# Side-chain swaps in a nanobody against a tRNA-binding domain

The target was a tRNA-binding domain-containing protein from Candidatus Micrarchaeota.

Target sequence: MATLEDFQKLDLRVGKVIDVQDADTKKPMYVLKIDFGELGIKQAIAGIKPFYTEEEILNKKFIFVVNIEPKKIANVLSECMILAASFNDKEKVVILQPEKDIEIGSKVS

Starting nanobody, numbered sequentially along the chain: EVQLVESGGGLVQTGDSLRLSCAASGSLDSDTRMAWFRQAPGKQRELVARVRSDGSTAYADFAKVRFTISRDTAKQTVYLQMSSLRPEDTAVYYCAVIQKIVLYWGQGTQVTVSS

Folding the sequences together gives this model.
Amino acid sequence: MATLEDFQKLDLRVGKVIDVQDADTKKPMYVLKIDFGELGIKQAIAGIKPFYTEEEILNKKFIFVVNIEPKKIANVLSECMILAASFNDKEKVVILQPEKDIEIGSKVS
Amino acid sequence: EVQLVESGGGLVQTGDSLRLSCAASGSLDSDTRMAWFRQAPGKQRELVARVRSDGSTAYADFAKVRFTISRDTAKQTVYLQMSSLRPEDTAVYYCAVIQKIVLYWGQGTQVTVSS
């Protein structure tokens, strides 16, 4: 059973995607650059390419975990993770957004 | 190593037009993206427009009607044509180059629109 303290270890932030590029990986993935305001710009590798075009994600705000341990995937450093809901073993994948507009870098709880 | 030099900023009046230029020095990849961002006083930096090497563009909603981004690949230069300027467009405008995993910023050029 997760505690409130367990949840509070995650740093979840609103970030704005400012660049989208195809990853050089076997799986269809994007390399995203995300602006988190005062936290700076961070990079993520995300397996959302089968479900989203660049046009659907560029210049839009989504929710990320920003304090996950950085990991190298196919020689690209992934520094944060985009949050998504998936249904029926990834038949559908839907990225999470703020329901109303809010400032870049806002903390999510 | 890429260096960016913005020019064309200044003080203008409401309704004026202004063209910003940004020249990139150094070696650019064939899939480099060039962009303009702006930061108004007390506001967070925001994307204005982006252009890919194939000429495809993307714009922020506020820029779609009044601003046009273009690039000259031979000169390694990106332009932002701004028309019908308003006081709300007052900001430092930053050139950016995005190349694989690296993002390069210019020093910015001030645009001030008086009423």
């Amino acid at each position: 059973m997760a505690t409130l303290e367990d949840f509070q270890k995650l740093d979840l932030r609103v970030g704005k995607v400012i660049d989208v590029q195809d990853a050089d990986t076997k799986k269809p993935m994007y390399v995203l650059k995300i602006d988190f305001g005062e936290l700076g710009i961070k990079q993520a590798i995300a397996g959302i390419k089968p479900f989203y075009t660049e046009e659907e994600i560029l210049n839009k705000k989504f929710i990320f975990v920003v304090n996950i341990e950085p990991k190298k995937i196919a020689n690209v450093l992934s520094e944060c993770m985009i949050l998504a809901a998936s249904f029926n073993d990834k038949e559908k994948v839907v990225i999470l957004q703020p329901e109303k507009d809010i400032e870049i870098g806002s903390k999510v709880s | 190593e890429v260096q960016l030099v913005e020019s064309g900023g200044g003080l203008v009046q409401t309704g004026d037009s202004l063209r910003l230029s940004c020249a990139a020095s150094g070696s650019l990849d064939s899939d480099t993206r060039m962009a303009w961002f702006r930061q108004a006083p007390g506001k967070q930096r925001e994307l204005v427009a982006r252009v890919r090497s194939d000429g495809s563009t993307a714009y922020a909603d506020f820029a779609k009607v009044r601003f046009t981004i273009s690039r000259d690949t031979a000169k390694q230069t990106v332009y932002l044509q701004m028309s019908s300027l308003r006081p709300e467009d007052t900001a430092v405008y930053y050139c950016a180059v995005i190349q694989k995993i690296v993002l390069y910023w210019g020093q910015g050029t001030q645009v001030t629109v008086s009423s």

All structures and binding outcomes described here were predicted by computer, and none was measured.

## Round 1: R33T

Swapping R33 in the nanobody's CDR1 for threonine gave a predicted loss. The arginine had formed a salt bridge with target D19 and hydrogen-bonded to target Q21. The variant could not be placed reliably on the target, perhaps because threonine is too short and lacks the charge to take over. The starting design remained the parent.

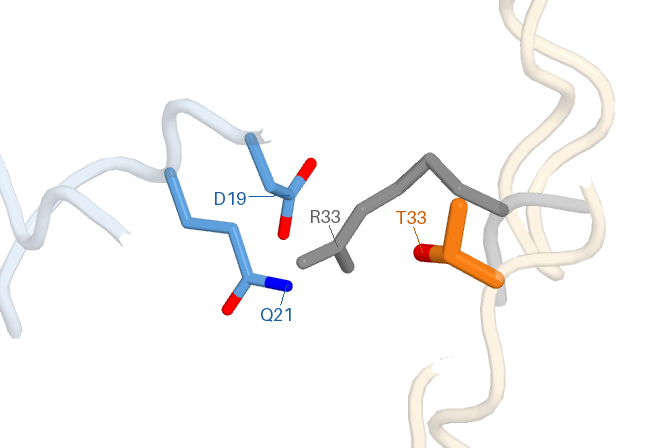
R33T is shown with target D19 and Q21, with the old side chain in gray, the new one in orange and target residues in blue. Dashes in these pictures mark polar contacts in a single prediction; a bond that most other predictions lack is treated as absent in the text.

## Round 2: R50K

R50K, in CDR2, also brought a predicted loss. R50 had paired with E54 on a target helix, and with lysine the binding mode became uncertain. Since the charge was preserved, arginine's longer reach or forked hydrogen-bonding tip may have mattered. The swap was dropped.

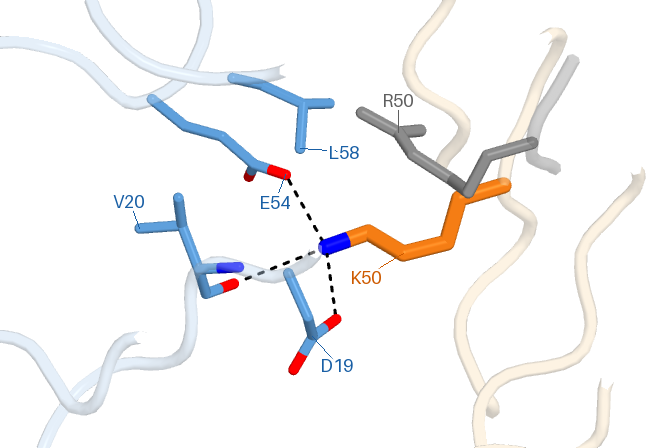
R50K is shown with target D19, V20, E54 and L58.

## Round 3: K100P/I101L/L103F

The CDR3 swaps K100P/I101L/L103F produced a predicted loss and were discarded. In the parent, K100 had only grazed target Q21 and K33. I101 had rested against target Q43 and V76 while its backbone hydrogen-bonded to target K33, and L103 had leaned on target I41. No dependable complex emerged for the variant. Proline can constrain a loop, but none of the swaps could be blamed individually.

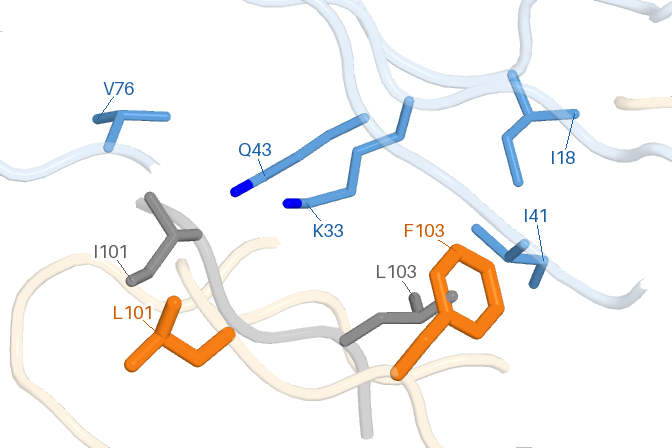
L103F and I101L are shown with target I18, K33, I41, Q43 and V76.

## Round 4: R52M

A predicted loss followed R52M in CDR2, so the parent stood. R52 had made a salt bridge with target E54 and a hydrogen bond to the backbone of target V20. Methionine is long and flexible but neutral, poorly suited to either job, which may explain why the variant found no convincing placement.

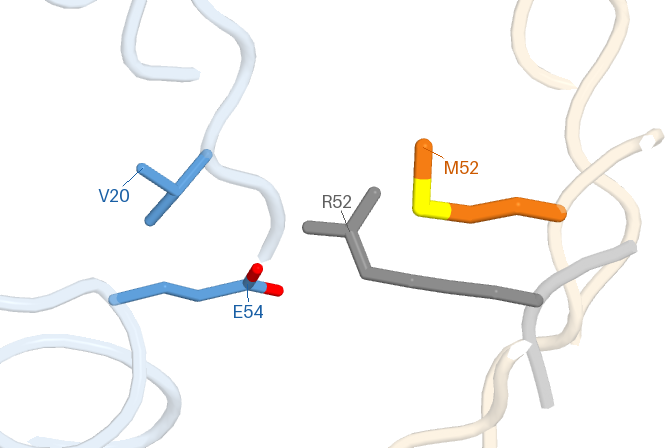
R52M is shown with target V20 and E54.

## Round 5: L103Y

L103Y, in CDR3, led to a predicted loss and was set aside. Leucine had made a nonpolar contact with target I41, whereas the tyrosine variant's position on the target was unresolved. The ring or its polar hydroxyl may have fitted badly in this parent.

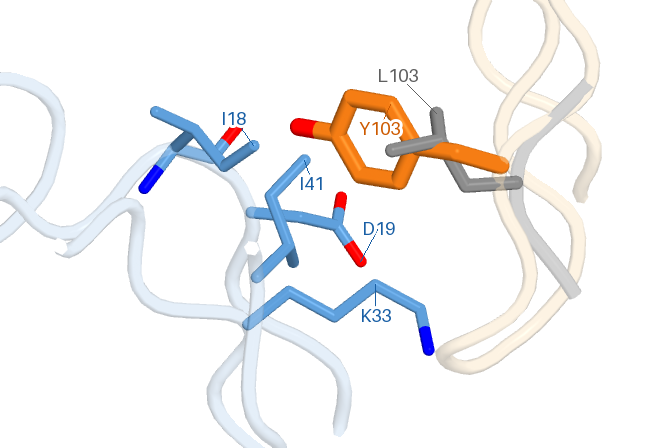
L103Y is shown with target I18, D19, K33 and I41, with the variant overlaid on the earlier design's pose.

## Round 6: I98S

I98S, in CDR3, delivered a large predicted gain and became the parent. Isoleucine had pressed a greasy side chain against the charged target residues D19 and K33. Serine instead hydrogen-bonded to target D19 and Q21, probably a better match for this polar stretch of strand.

The surroundings shifted too. Nanobody R33 traded its salt bridge with target D19 for one with E54 and took over the bond to the target V20 backbone from R52. The nanobody's I101 backbone gained a bond to target Q21, while its L103 left target I41.

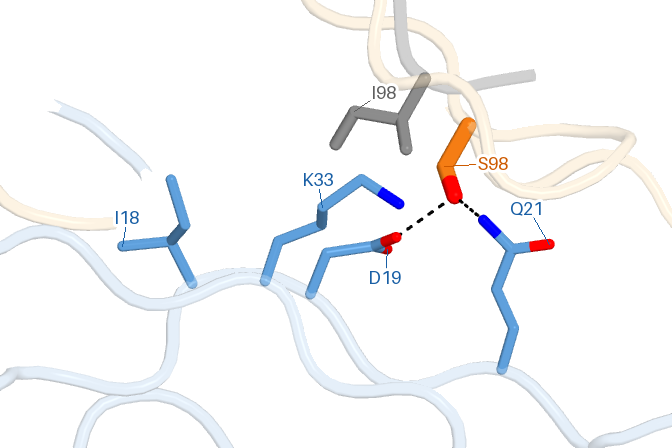
I98S is shown with target I18, D19, Q21 and K33.

## Round 7: R52K/I101S

Together, R52K in CDR2 and I101S in CDR3 gave a predicted gain, and both were carried forward. Lysine retained the salt bridge with target E54, consistent with a need for positive charge at position 52. I101 had contacted target V31 and V76 and made backbone bonds to target Q21 and K33. Serine only skimmed target K33, Q43, N75 and V76.

Nanobody R33 returned from target E54 and V20 to D19 and Q21, close to the like charge of target K33, and S98 lost its bond to target Q21. These exchanges did not clearly explain the gain, and neither swap could be credited alone.

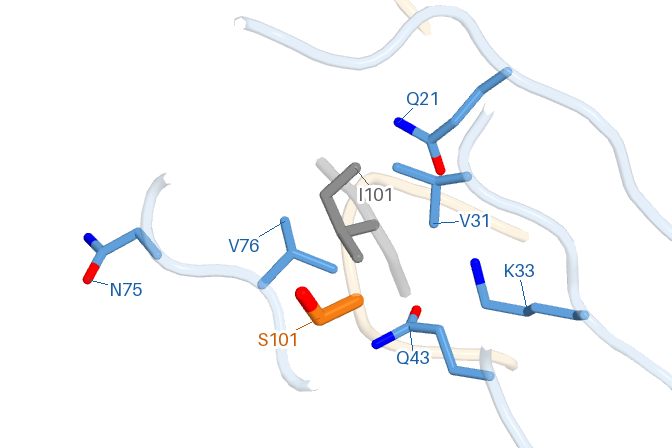
I101S is shown with target Q21, V31, K33, Q43, N75 and V76.

## Round 8: V102D

With V102D in CDR3 came a predicted gain, making this the new parent. Both valine and aspartate had only marginal contact with target K33, so the contacts did not account for the result. A negative charge near that lysine might have helped at a distance.

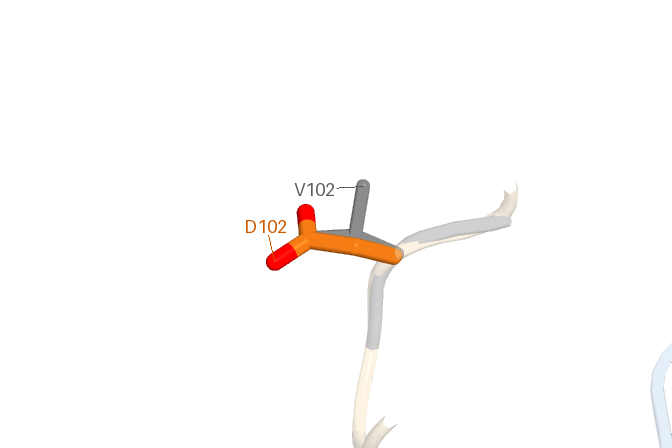
V102D is shown with no target residue close enough to be drawn.

## Round 9: R50Y/S98R/L103F

R50Y/S98R/L103F, spanning CDR2 and CDR3, caused a large predicted loss and was rejected. Y50 hydrogen-bonded to target E54 and lay against target L58, but gave up the salt bridge. Where S98 had hydrogen-bonded to target D19 and K33, R98 paired with D19 and bonded to Q21, bringing its positive charge near that of K33. F103 added target I18 to leucine's contacts with K33 and I41.

The missing charge at position 50 and repulsion at position 98 were both plausible causes. New contacts alone evidently did not guarantee a better prediction.

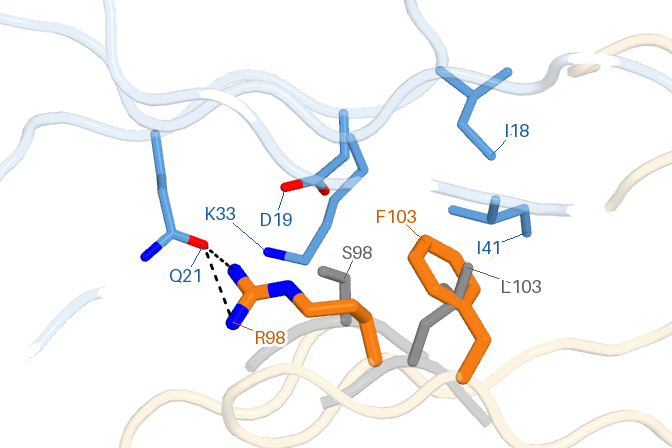
L103F and S98R are shown with target I18, D19, Q21, K33 and I41.

## Round 10: R33T

On the current parent, R33T gave a predicted loss, as it had on the starting design. Threonine scarcely reached target D19 and Q21, forfeiting arginine's salt bridge and hydrogen bond. Nanobody Q99 and K100 gained backbone bonds to target K33 and Q21, respectively, but apparently these did not compensate. R33 stayed, despite its proximity to target K33.

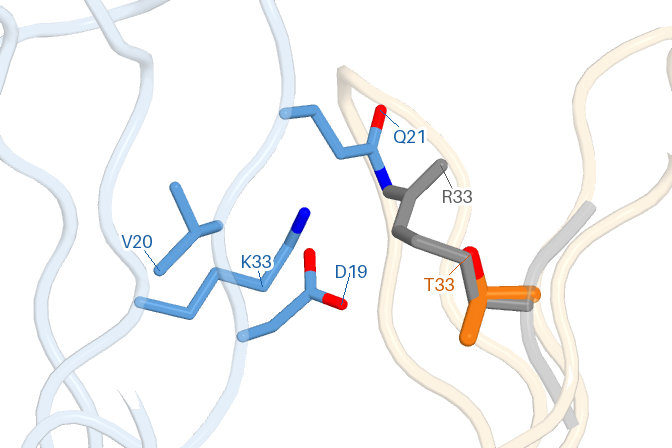
R33T is shown with target D19, V20, Q21 and K33.

## Round 11: S101L

The CDR3 swap S101L resulted in a predicted loss and was not kept. In place of serine's glancing contacts, leucine settled against target V76 and made a backbone bond to target K33. However, nanobody S98 and K100 lost their bonds to that lysine, with the K100 backbone turning to target Q21. The hydrophobic contact may have come at the expense of the loop's wider bonding pattern.

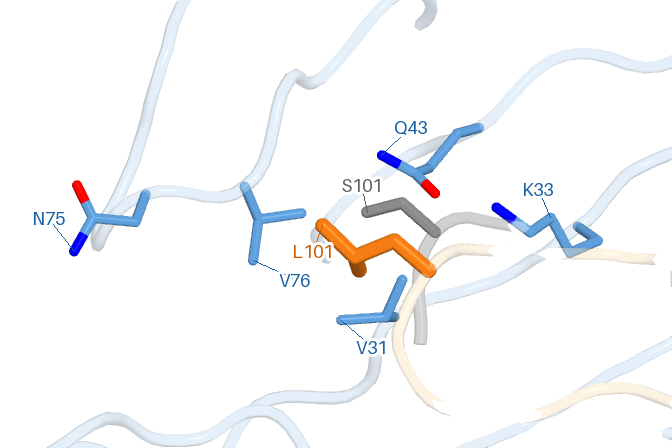
S101L is shown with target V31, K33, Q43, N75 and V76.

## Round 12: S101T

S101T left predicted binding about the same, and serine was retained. Threonine, another small hydroxyl-bearing residue, lightly brushed target Q43 and N75 much as serine had. A backbone bond to target K33 passed from nanobody K100 to Q99, seemingly an even exchange.

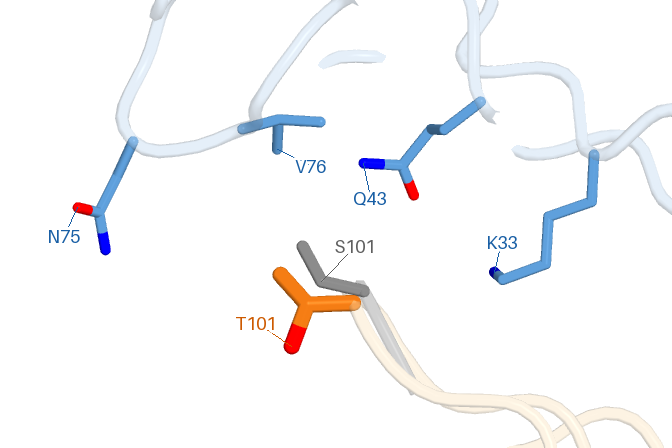
S101T is shown with target K33, Q43, N75 and V76.

## Round 13: D29S

D29S, in CDR1, made no appreciable difference to the prediction. Neither side chain had a lasting contact with the target, which probably explains why the charge was dispensable. The parent was unchanged.

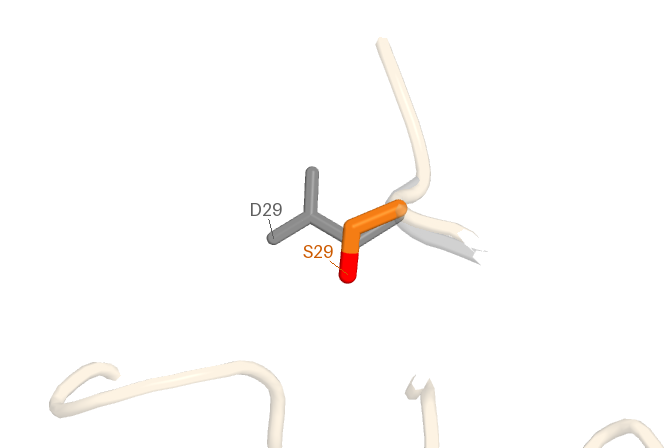
D29S is shown with no target residue near enough to be drawn.

## Round 14: S101Q

Predicted binding held roughly level with S101Q, so the parent stayed. Glutamine hydrogen-bonded to target Q43, which serine had only grazed. Such a bond may merely replace bonds to water. Position 101 appeared to tolerate neutral polar side chains of different lengths.

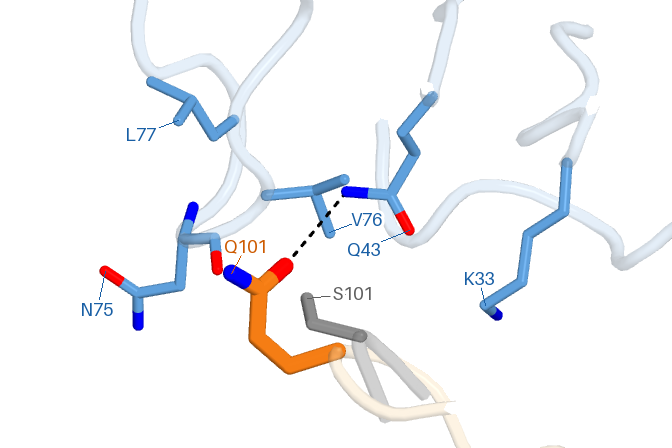
S101Q is shown with target K33, Q43, N75, V76 and L77.

## Round 15: R50S

Shortening the CDR2 arginine with R50S brought a predicted loss. The salt bridge with target E54 disappeared, leaving serine in faint contact with target L58. Nanobody R33 picked up a salt bridge with E54 but let go of target Q21, which bonded to the nanobody's D31 backbone instead. The rearrangement seemed an inadequate substitute, and R50 was kept.

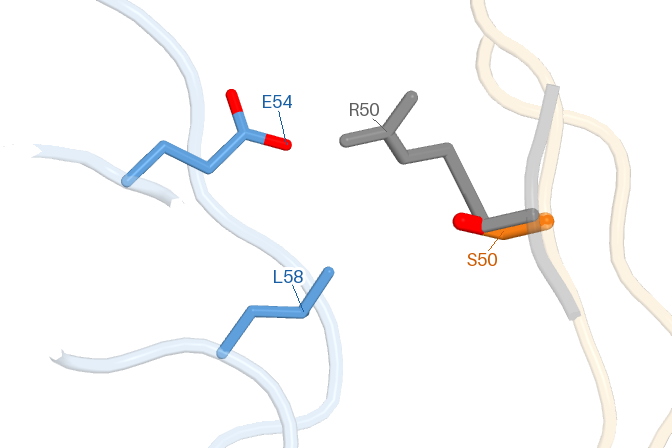
R50S is shown with target E54 and L58.

## Round 16: R33N/S98G/S101I

R33N/S98G/S101I, across CDR1 and CDR3, yielded a predicted loss and went no further. N33 hydrogen-bonded to target D19 and the V20 backbone but could not preserve the salt bridge. G98 offered a backbone bond to target Q21 in place of serine's bonds to D19 and K33. I101 restored a nonpolar contact with target V76. Losing the arginine was a likely contributor, given the R33T results, although the effects could not be separated.

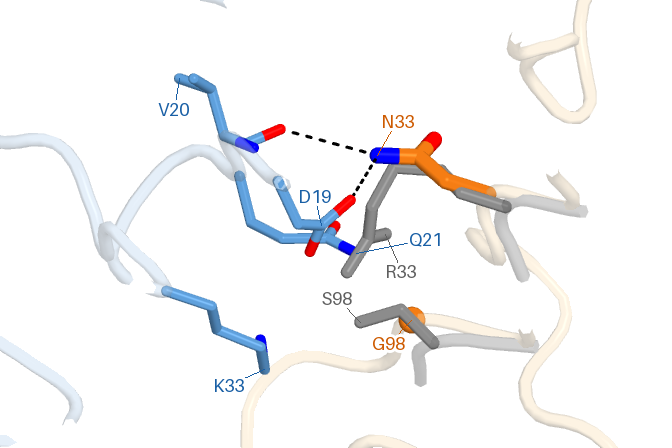
R33N and S98G are shown with target D19, V20, Q21 and K33.

## Round 17: R33D/S98D

A large predicted loss accompanied R33D/S98D, and the pair was discarded. Nanobody R33 and S98 had both engaged target D19, through a salt bridge and a hydrogen bond. The variant had no trustworthy binding mode. Placing aspartates beside D19 probably turned attraction into repulsion, even with target K33 nearby.

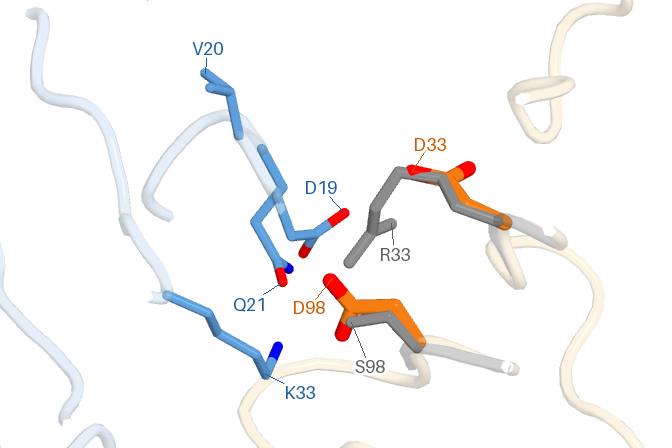
R33D and S98D are shown with target D19, V20, Q21 and K33, with the variant overlaid on the earlier design's pose.

## Round 18: R33V

R33V gave a predicted loss, leaving the parent in place. Like threonine, valine hardly met target D19 and Q21, where arginine had made its salt bridge and hydrogen bond. CDR3 gained bonds to target Q21, K33 and the D22 backbone, but these apparently could not replace a long, positive side chain at position 33.

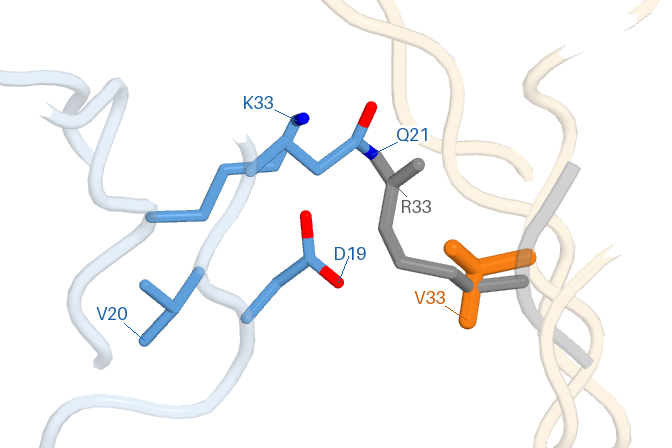
R33V is shown with target D19, V20, Q21 and K33.

## Round 19: S53R/A58Y/L103F

S53R/A58Y/L103F, in CDR2 and CDR3, produced a predicted gain and was adopted. Position 53 made no stable target contact with either side chain. Nanobody A58 had just skimmed target L58, whereas tyrosine lay against L58 and N59 and hydrogen-bonded to N59. F103 contacted target I18 and I41, where leucine had contacted K33 and I41. Nanobody R33 moved away from target K33 and exchanged its bond to Q21 for one to the V20 backbone.

The aromatic rings plausibly covered nonpolar surface better, but no swap was isolated, and L103F had also appeared in losing combinations.

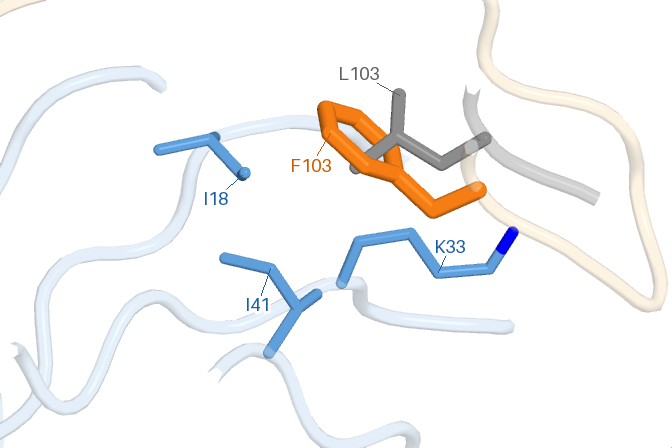
L103F is shown with target I18, K33 and I41.

## The final design

Round 19 gave the best design overall, with a large predicted gain over the start and a confidently modelled interface. It carried R52K/S53R/A58Y/I98S/I101S/V102D/L103F.

Final nanobody: EVQLVESGGGLVQTGDSLRLSCAASGSLDSDTRMAWFRQAPGKQRELVARVKRDGSTYYADFAKVRFTISRDTAKQTVYLQMSSLRPEDTAVYYCAVSQKSDFYWGQGTQVTVSS

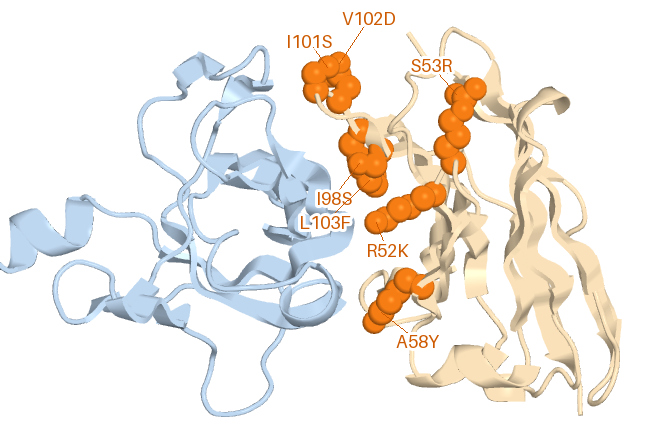
The whole final complex is shown with the target in pale blue, the nanobody in pale orange and side chains that differ from the start as orange spheres.

## What this target wants from a binder

The predictions favored positive side chains facing the target's acidic residues: arginine at nanobody position 33 for D19, and arginine at 50 with lysine at 52 for E54. At position 98 they favored a small hydrogen-bonding side chain, and serine there gave the clearest single gain. They preferred neutral polar residues to leucine at 101, and aspartate to valine at 102. In the final model, the CDR3 backbone bonded to target K33 and Q43.

Nonpolar contacts completed the modelled interface, with nanobody F37, F103 and W105 covering target I18 and I41. Nanobody L47 met target N59, and Y58 met both L58 and N59, although Y58 and F103 were supported only in combination. Framework Q44, never varied, contacted target E103 and I104.

The predictions argued against replacing nanobody R33 or R50, removing the charge at 52, or putting acidic residues opposite target D19. They also disfavored isoleucine at 98 and, in the starting design, tyrosine at 103. Arginine at 98, close to target K33, remained suspect.